# Shaping a minibinder for a histidine phosphotransferase

The starting design is an 85-residue minibinder that lays two helices against a largely helical surface of its target, a histidine phosphotransferase family protein from Roseobacteraceae. All structures and binding outcomes here come from computed models of the complex, not from measurements.

Target: MSDANPEATLLAGLIGSRLCHDLISPVGAIANGMELFTMENEATSEIDLITASVASAEARLRFFRIAFGRTHGGGPALGAGEAAAILGGMWNGGRFCVRWQIRDPLPRPMARLVFLMLLCVETAFPVGGTATVEATKSGYRLSATGKRLAMEPETWSILGGAPMPPELGADRVQFPMAAAALAETRREAKTEATDTSLTILI

Starting design: MSDLFDRYLDRVQRILSEKFARIAARINDGDPESRREAREDITFVSALLAAFLRGDEELLDELIEAFENGDDEDIEELLAYIRRQ

In silico complex, binder last:
Amino acid sequence: MSDANPEATLLAGLIGSRLCHDLISPVGAIANGMELFTMENEATSEIDLITASVASAEARLRFFRIAFGRTHGGGPALGAGEAAAILGGMWNGGRFCVRWQIRDPLPRPMARLVFLMLLCVETAFPVGGTATVEATKSGYRLSATGKRLAMEPETWSILGGAPMPPELGADRVQFPMAAAALAETRREAKTEATDTSLTILI
Amino acid sequence: MSDLFDRYLDRVQRILSEKFARIAARINDGDPESRREAREDITFVSALLAAFLRGDEELLDELIEAFENGDDEDIEELLAYIRRQ
Repeated sequence: MSDANPEATLLAGLIGSRLCHDLISPVGAIANGMELFTMENEATSEIDLITASVASAEARLRFFRIAFGRTHGGGPALGAGEAAAILGGMWNGGRFCVRWQIRDPLPRPMARLVFLMLLCVETAFPVGGTATVEATKSGYRLSATGKRLAMEPETWSILGGAPMPPELGADRVQFPMAAAALAETRREAKTEATDTSLTILI
Repeated sequence: MSDLFDRYLDRVQRILSEKFARIAARINDGDPESRREAREDITFVSALLAAFLRGDEELLDELIEAFENGDDEDIEELLAYIRRQ
């Protein structure tokens, strides 16, 4: 049998499904705003809604291209201003937010790893929280706090080398992708958690 | 199975990026043509995402070809057909 790697094929499908689901809300908001705007020529609040929703969709797509893009090492390093803009737009108006405190441009493989890890951290704070990303002497620290921490042990074990469960959903695709990114960059993730905080050293 | 997503993901992402950029450029125009074009763009995006999510390879091929050919009349005809479904 000369079929492609089954795990890679499964991941591609999950990535595509994730893209569609992540864009449904902002696309719907743009469409709704356009419909109302057409009916009301003087509606500045509809222009504001459409403008914000387009910015959200663009930020989510830019985030996706860094986190899930197939072009390894392509393009220039990710500057701090661009990272902050992408992450601010990605989680704009939601209960989860990210503070980007890395000042230097980040090589694309590291930006990919950090962005994937932020998606993992988000799953641990189902009612919201704040994550801060900062450089350390030898790597990076993601520090998150929120009212409630909830980690799925089987899912999080993937970062330490456990196999991807066959029933893994698109809303968890970041875990096998982050594990691959750790291996590619020859890094490991050290996780420390309390009832309300999570710290990941990369 | 997931072969469809492998073949279409990069093209879908490129189309989405270009359509969002066009909507952003046109949103504050008072010109009725610019508004009409932006509405067509978001309708196209909605159709593309729905086809991609469903795995509708035939519709994906038609939407991608209409975009790549750049023919506004072909796009309008395709969107009218989709609306009748």

On the binder's first helix, F5 lies against target A12, G13 and G16, while F20 reaches into a mostly nonpolar patch formed by target V27, I30, A57, E58 and L61. On its second helix, I42, V45, L49, F52 and L53 follow the target helix that carries G16, C20, V27 and A31.

Replacements always refer to the binder. Each design is built from and compared with the reference, the best design so far, which at first is the starting design.

## Design 1: D6Y/L49Y/F52Y

Binder D6 grazes target A12 and R70, L49 rests on target C20, L23 and V27, and F52 covers target G16 and C20. What happens when all three become tyrosine?

Result: The combination is computed to be strongly unfavorable, and the reference stays. The model finds no reliable placement for the binder, so new contacts cannot be read. A large, hydroxyl-bearing ring may fit poorly in leucine's nonpolar site, but the three effects cannot be separated.

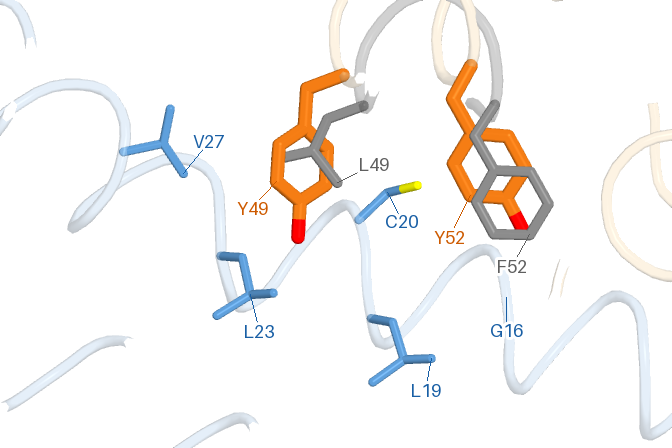
L49Y/F52Y is shown near target G16, C20, L23 and V27, with old side chains in gray, new ones in orange and target residues in blue. Throughout, dashed lines are the polar contacts of just the one model drawn; the text counts only contacts that most of the models share.

## Design 2: D6T/R39W/L53Y

Binder D6 lightly touches target A12 and R70, R39 hydrogen-bonds to target T38, and L53 meets target C20 and H21. How do threonine, tryptophan and tyrosine fare in their places?

Result: This set is computed to be unfavorable and is dropped. No dependable binding arrangement emerges. Losing the arginine's hydrogen bond or crowding the target helix with tyrosine could contribute, though neither is tested alone.

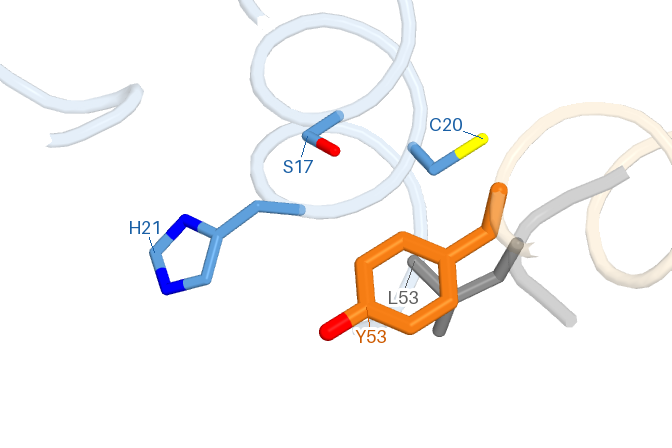
L53Y is shown beside target S17, C20 and H21.

## Design 3: D10E/A21P/L49F

Binder D10 brushes target R70, A21 brushes target E58, and L49 sits on target C20, L23 and V27. What follows from a longer acid, a proline and an aromatic ring?

Result: The computed effect is strongly unfavorable, leaving the reference unchanged. The binder's position is again uncertain. Proline lacks the backbone NH that helical hydrogen bonding needs, so it may distort the first helix, and phenylalanine may be too bulky at 49.

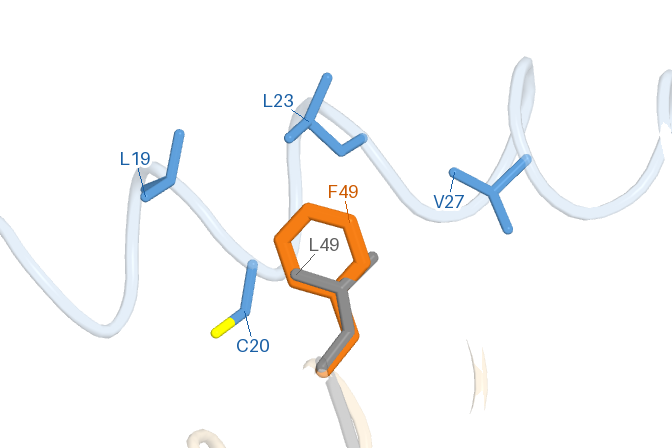
L49F is shown near target L19, C20, L23 and V27, with the variant laid onto the earlier design's pose.

## Design 4: F5Q

Binder F5 lays its ring against target A12, G13 and G16. How does a flexible, polar glutamine compare?

Result: F5Q is computed to be favorable, and this design becomes the reference. Q5 makes only glancing contact with target A12, I15 and F68, so tighter packing at this position does not explain the gain. Alanine and glycine offer little depth for a ring to settle into, and removing it may let the rest of the helix sit more comfortably.

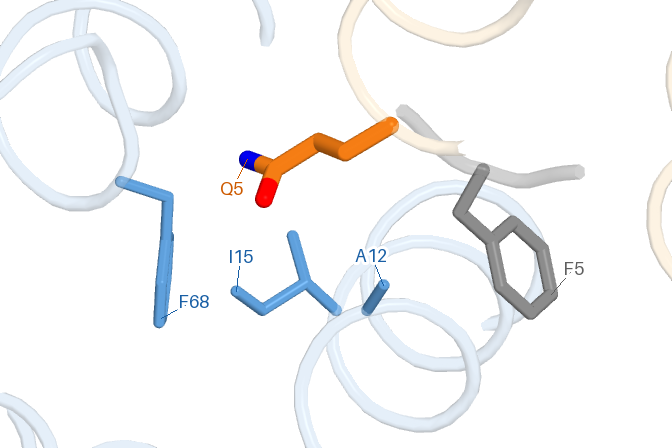
F5Q is shown near target A12, I15 and F68, with the old binder laid onto the new pose.

## Design 5: L49I

In the new reference, binder L49 contacts target C20 and L23. What does moving its branch point closer to the backbone do?

Result: The replacement is computed to be neutral and is not kept. I49 retains target C20 and trades L23 for V27, while binder Q13 picks up target L19. The site appears to accept either shape of a medium-sized aliphatic side chain.

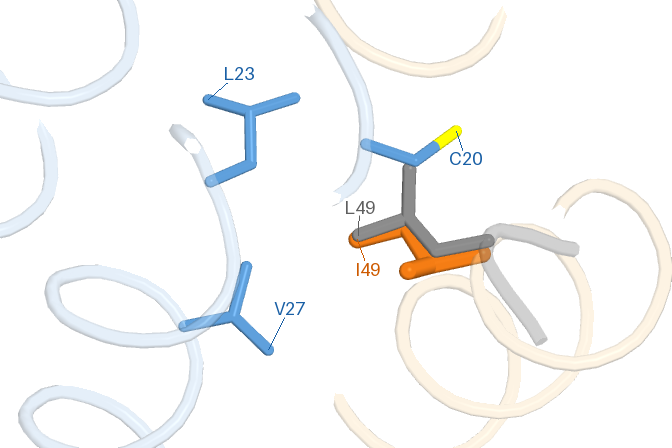
L49I is shown against target C20, L23 and V27.

## Design 6: S2A/R7E/F52Y

Binder S2 and R7 have no consistent contact with the target, while F52 lies over target G16 and C20. What comes of removing one hydroxyl, reversing a charge and adding a hydroxyl to the ring?

Result: Together these are computed to be favorable, and all three enter the reference. Y52 keeps target G16 and C20, E7 just reaches target R70, and A2 still has no lasting contact. Binder L9 gains target G16, although binder D6 loses its salt bridge to R70.

An acid plausibly suits the neighborhood of a target arginine better than another arginine does, but no single replacement can take the credit. Since F52Y also appears in design 1, it is evidently not sufficient to explain that design's poor prediction.

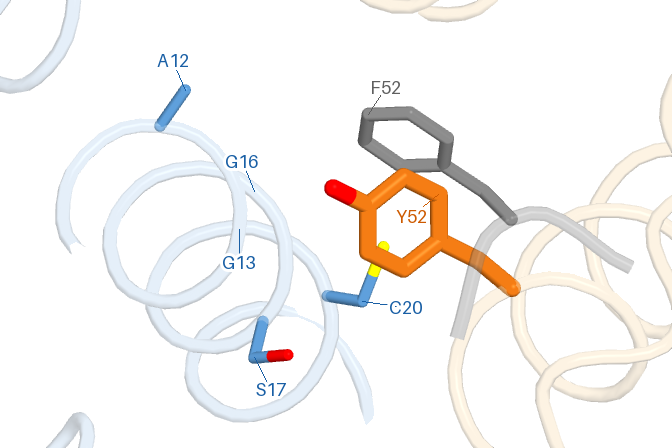
F52Y is shown along target A12, G13, G16, S17 and C20.

## Design 7: L49H

Binder L49 now nestles among target C20, L23 and V27. How does histidine behave there?

Result: This single replacement is computed to be strongly unfavorable, so leucine remains. The model cannot settle on a bound position. A rigid, polar ring probably fits badly among these nonpolar side chains, which offer its nitrogens little in exchange for the water they would give up.

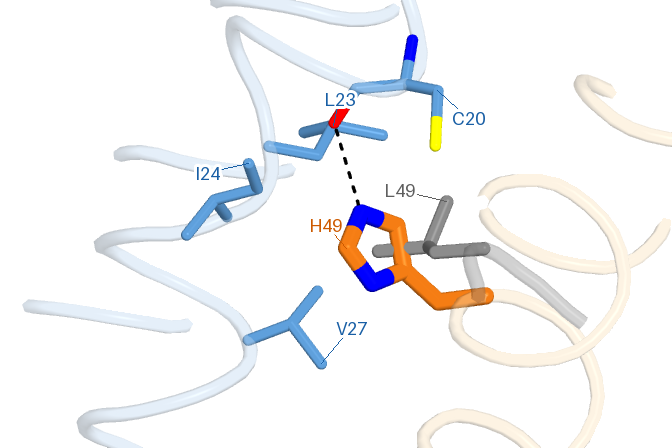
L49H is shown among target C20, L23, I24 and V27.

## Design 8: L4F/Y52F

Binder L4 touches target A8, L11 and M177, and Y52 covers target G16 and C20. What is the effect of phenylalanine at both positions?

Result: The pair is computed to be strongly unfavorable and is set aside. F4 meets target A12 instead of leucine's partners, and F52 adds target L19 to its contacts. Binder D6 comes against target R70, while binder L9 loses target G16. The ring at 4 may shift the start of the helix, though the missing hydroxyl at 52 could also matter.

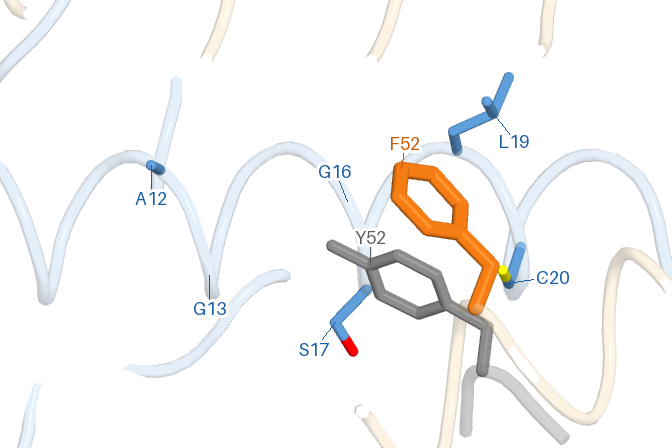
Y52F is shown near target G16, S17, L19 and C20.

## Design 9: M1S/I42T

Binder M1, at the tip of the chain, has no regular target partner, and I42 rests on target V27, I30 and A31. What do two smaller, hydroxyl-bearing residues do?

Result: A favorable effect is computed, and both replacements are carried forward. T42 keeps target I30 and A31 and exchanges V27 for M34, while S1 skims target T9. Binder A2, Q5 and D6 also gain contact with target A8, A12 and R70, respectively.

Threonine keeps isoleucine's branching in less space, which may let the helices seat better. The new contacts near the chain's start make M1S an equally possible contributor.

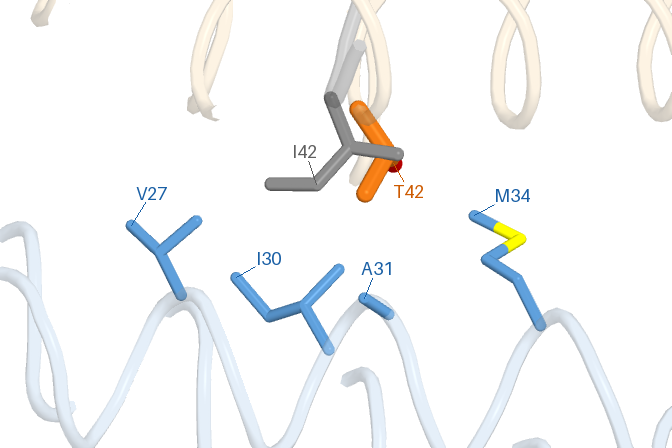
I42T is shown against target V27, I30, A31 and M34.

## Design 10: R14D

Binder R14 makes no sustained contact with the target. What does reversing its charge do?

Result: The computed effect is neutral, and the reference keeps R14. D14 forms a salt bridge with target R65, binder Q13 also meets R65, and binder R39 leans on target M34. A charge pair at the edge of an interface competes with water, which may explain why this one brings no predicted gain.

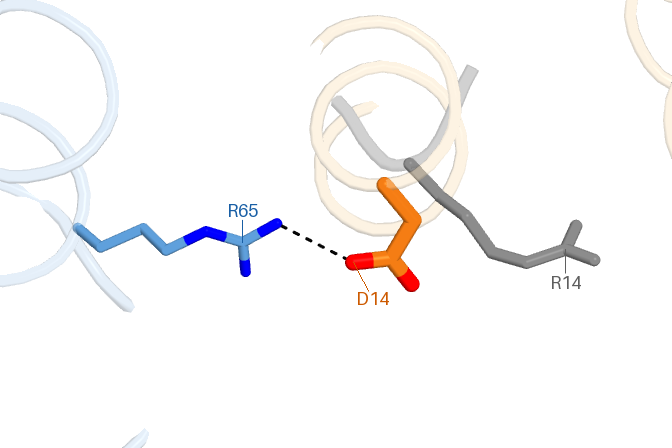
R14D is shown beside target R65.

## Design 11: F20M/I23F/L49W

Binder F20 engages target V27, I30, A57, E58 and L61, I23 meets target V54, and L49 lies on target C20, L23 and V27. How does the interface respond to nonpolar residues of different sizes and shapes?

Result: The trio is computed to be strongly unfavorable and goes no further. No trustworthy pose is found. Methionine gives up the broad ring at 20, while the other replacements add bulk, so a mismatch of shape is likely, though its source is unresolved.

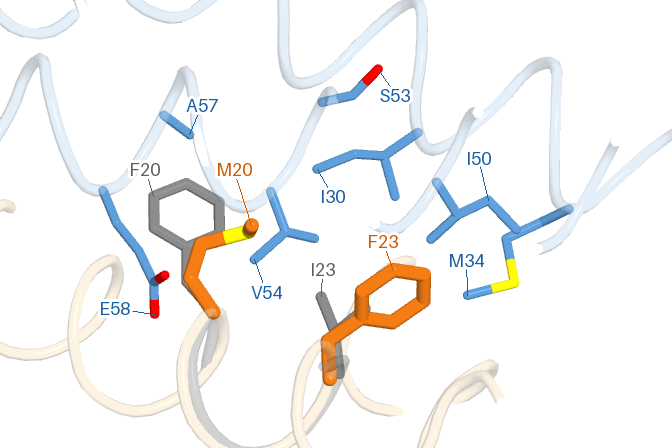
F20M/I23F is shown near target I30, M34, I50, V54 and A57, with the variant laid onto the earlier design's pose.

## Design 12: F20H/R35I

Binder F20 occupies the patch around target V27, I30, A57 and L61, and R35 lies against target F37. What happens with a polar ring at 20 and a short, nonpolar branch at 35?

Result: These replacements are computed to be strongly unfavorable, and neither is retained. The binder has no well-defined placement. Histidine is probably a poor match for so greasy a patch, but losing the arginine's reach to F37 may share the blame.

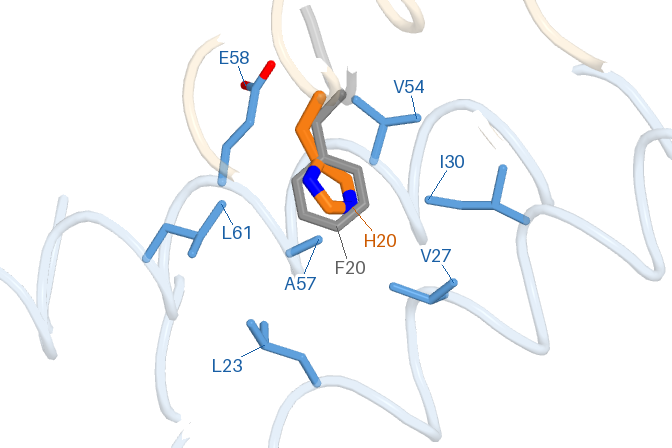
F20H is shown among target V27, I30, A57, E58 and L61.

## Design 13: L9F/R14D

Binder L9 contacts target I15, G16 and F64, while R14 has no stable partner on the target. What does a ring at 9 do alongside the charge reversal?

Result: The pair is computed to be neutral, so the reference holds. F9 keeps target I15 but swaps G16 and F64 for L19 and F68, and D14 again pairs with target R65. Binder Q13 leaves target F64 for L61 and R65, with a backbone hydrogen bond to the latter. Binder I23 loses target V54, and binder L53 loses target I24. These gains and losses may roughly cancel.

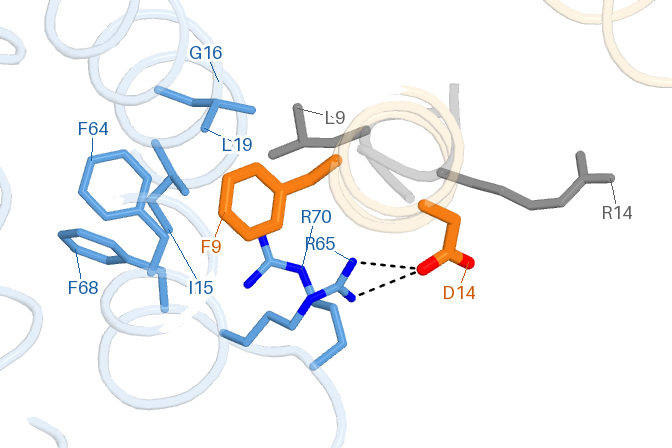
L9F/R14D is shown near target I15, L19, F64, R65 and F68.

## Design 14: Q13V/S17T/I27V

Binder Q13 touches target L19 and F64, S17 grazes target L61, and I27 sits against target M34, F37 and I50. How do these three short, branched replacements compare?

Result: Predicted binding is essentially unchanged, and the set is not adopted. V13 contacts target F64 and R65, T17 hydrogen-bonds to R65, and V27 adds target I47 to isoleucine's partners. Meanwhile, binder A2 and Q5 lose target A8 and A12, which may offset any local benefit.

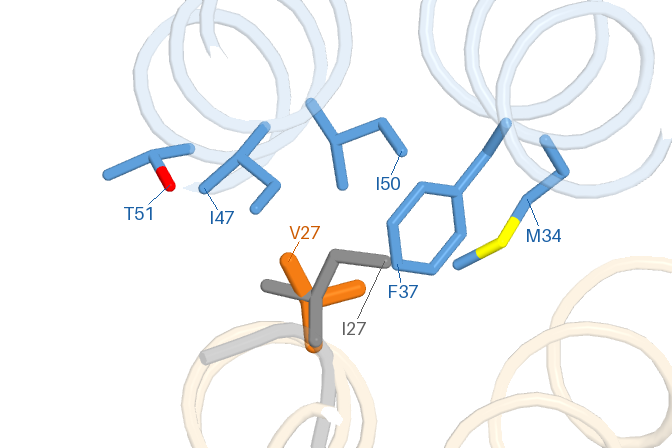
I27V is shown among target M34, F37, I47 and I50.

## Design 15: R39A/Y52F

Binder R39 only brushes target M34, and Y52 lies over target G16 and C20. What follows from trimming the arginine and removing the hydroxyl?

Result: The pair is computed to be unfavorable, and the reference stands. A39 rests on target M34, and F52 keeps tyrosine's partners. Binder I23 gains target I30, while binder I27 loses M34. These small shifts do not readily explain the decline. Both designs containing Y52F fare worse, which suggests the hydroxyl helps, although it is never changed alone.

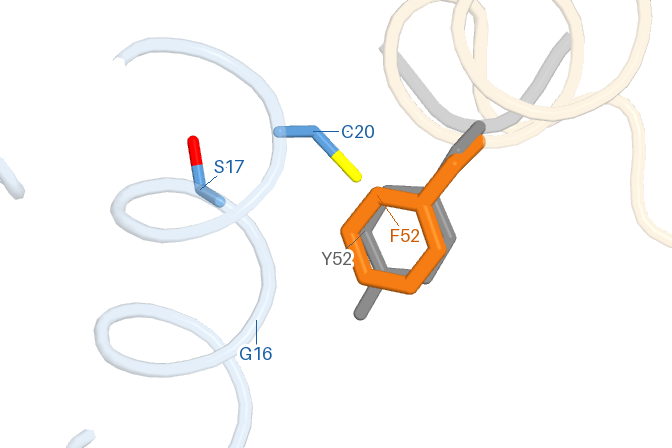
Y52F is shown beside target G16, S17 and C20.

## The final design

The best overall is design 9, which carries M1S/S2A/F5Q/R7E/I42T/F52Y. It is computed to be much more favorable than the starting design, and its modelled interface is well defined.

Final design: SADLQDEYLDRVQRILSEKFARIAARINDGDPESRREAREDTTFVSALLAAYLRGDEELLDELIEAFENGDDEDIEELLAYIRRQ

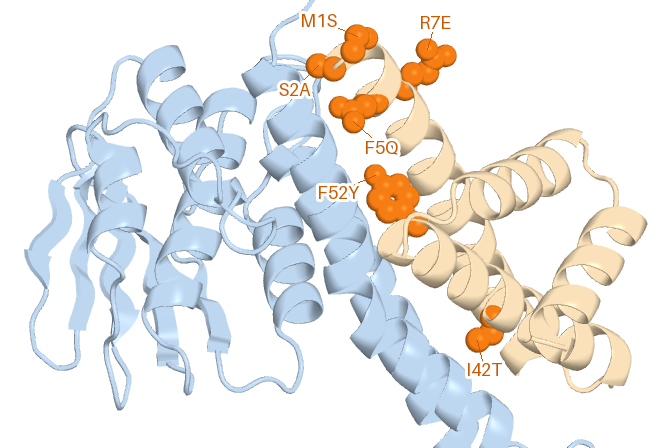
The whole final complex is shown with the target in pale blue, the binder in pale orange and the side chains that differ from the start as orange spheres.

## What this target wants from a binder

The predictions favor a nonpolar center with closely matched shapes. Binder F20 spans the patch around target V27, I30, A57 and L61, and L49 covers target C20, L23 and V27. Phenylalanine is the supported choice at 20, although its alternatives appear only in combinations. Position 49 suits leucine or isoleucine. Every design with a ring there fares far worse, with histidine the only ring tested alone.

Binder L9, L16, I23, I27, V45 and L53 extend this nonpolar surface. Around it, the models prefer glutamine to phenylalanine at 5, near target A12. Tyrosine at 52, over target G16 and C20, and threonine at 42, against target I30, A31 and M34, each belong to a favorable combination.

At the rim, binder D3 and D6 form salt bridges with target R70 in the final model, yet adding a bridge to target R65 brings no computed advantage, so an extra contact alone is not enough. The predictions argue most clearly against a polar ring at 49 and phenylalanine at 5, and more tentatively against histidine at 20, phenylalanine at 4 or proline within the first helix.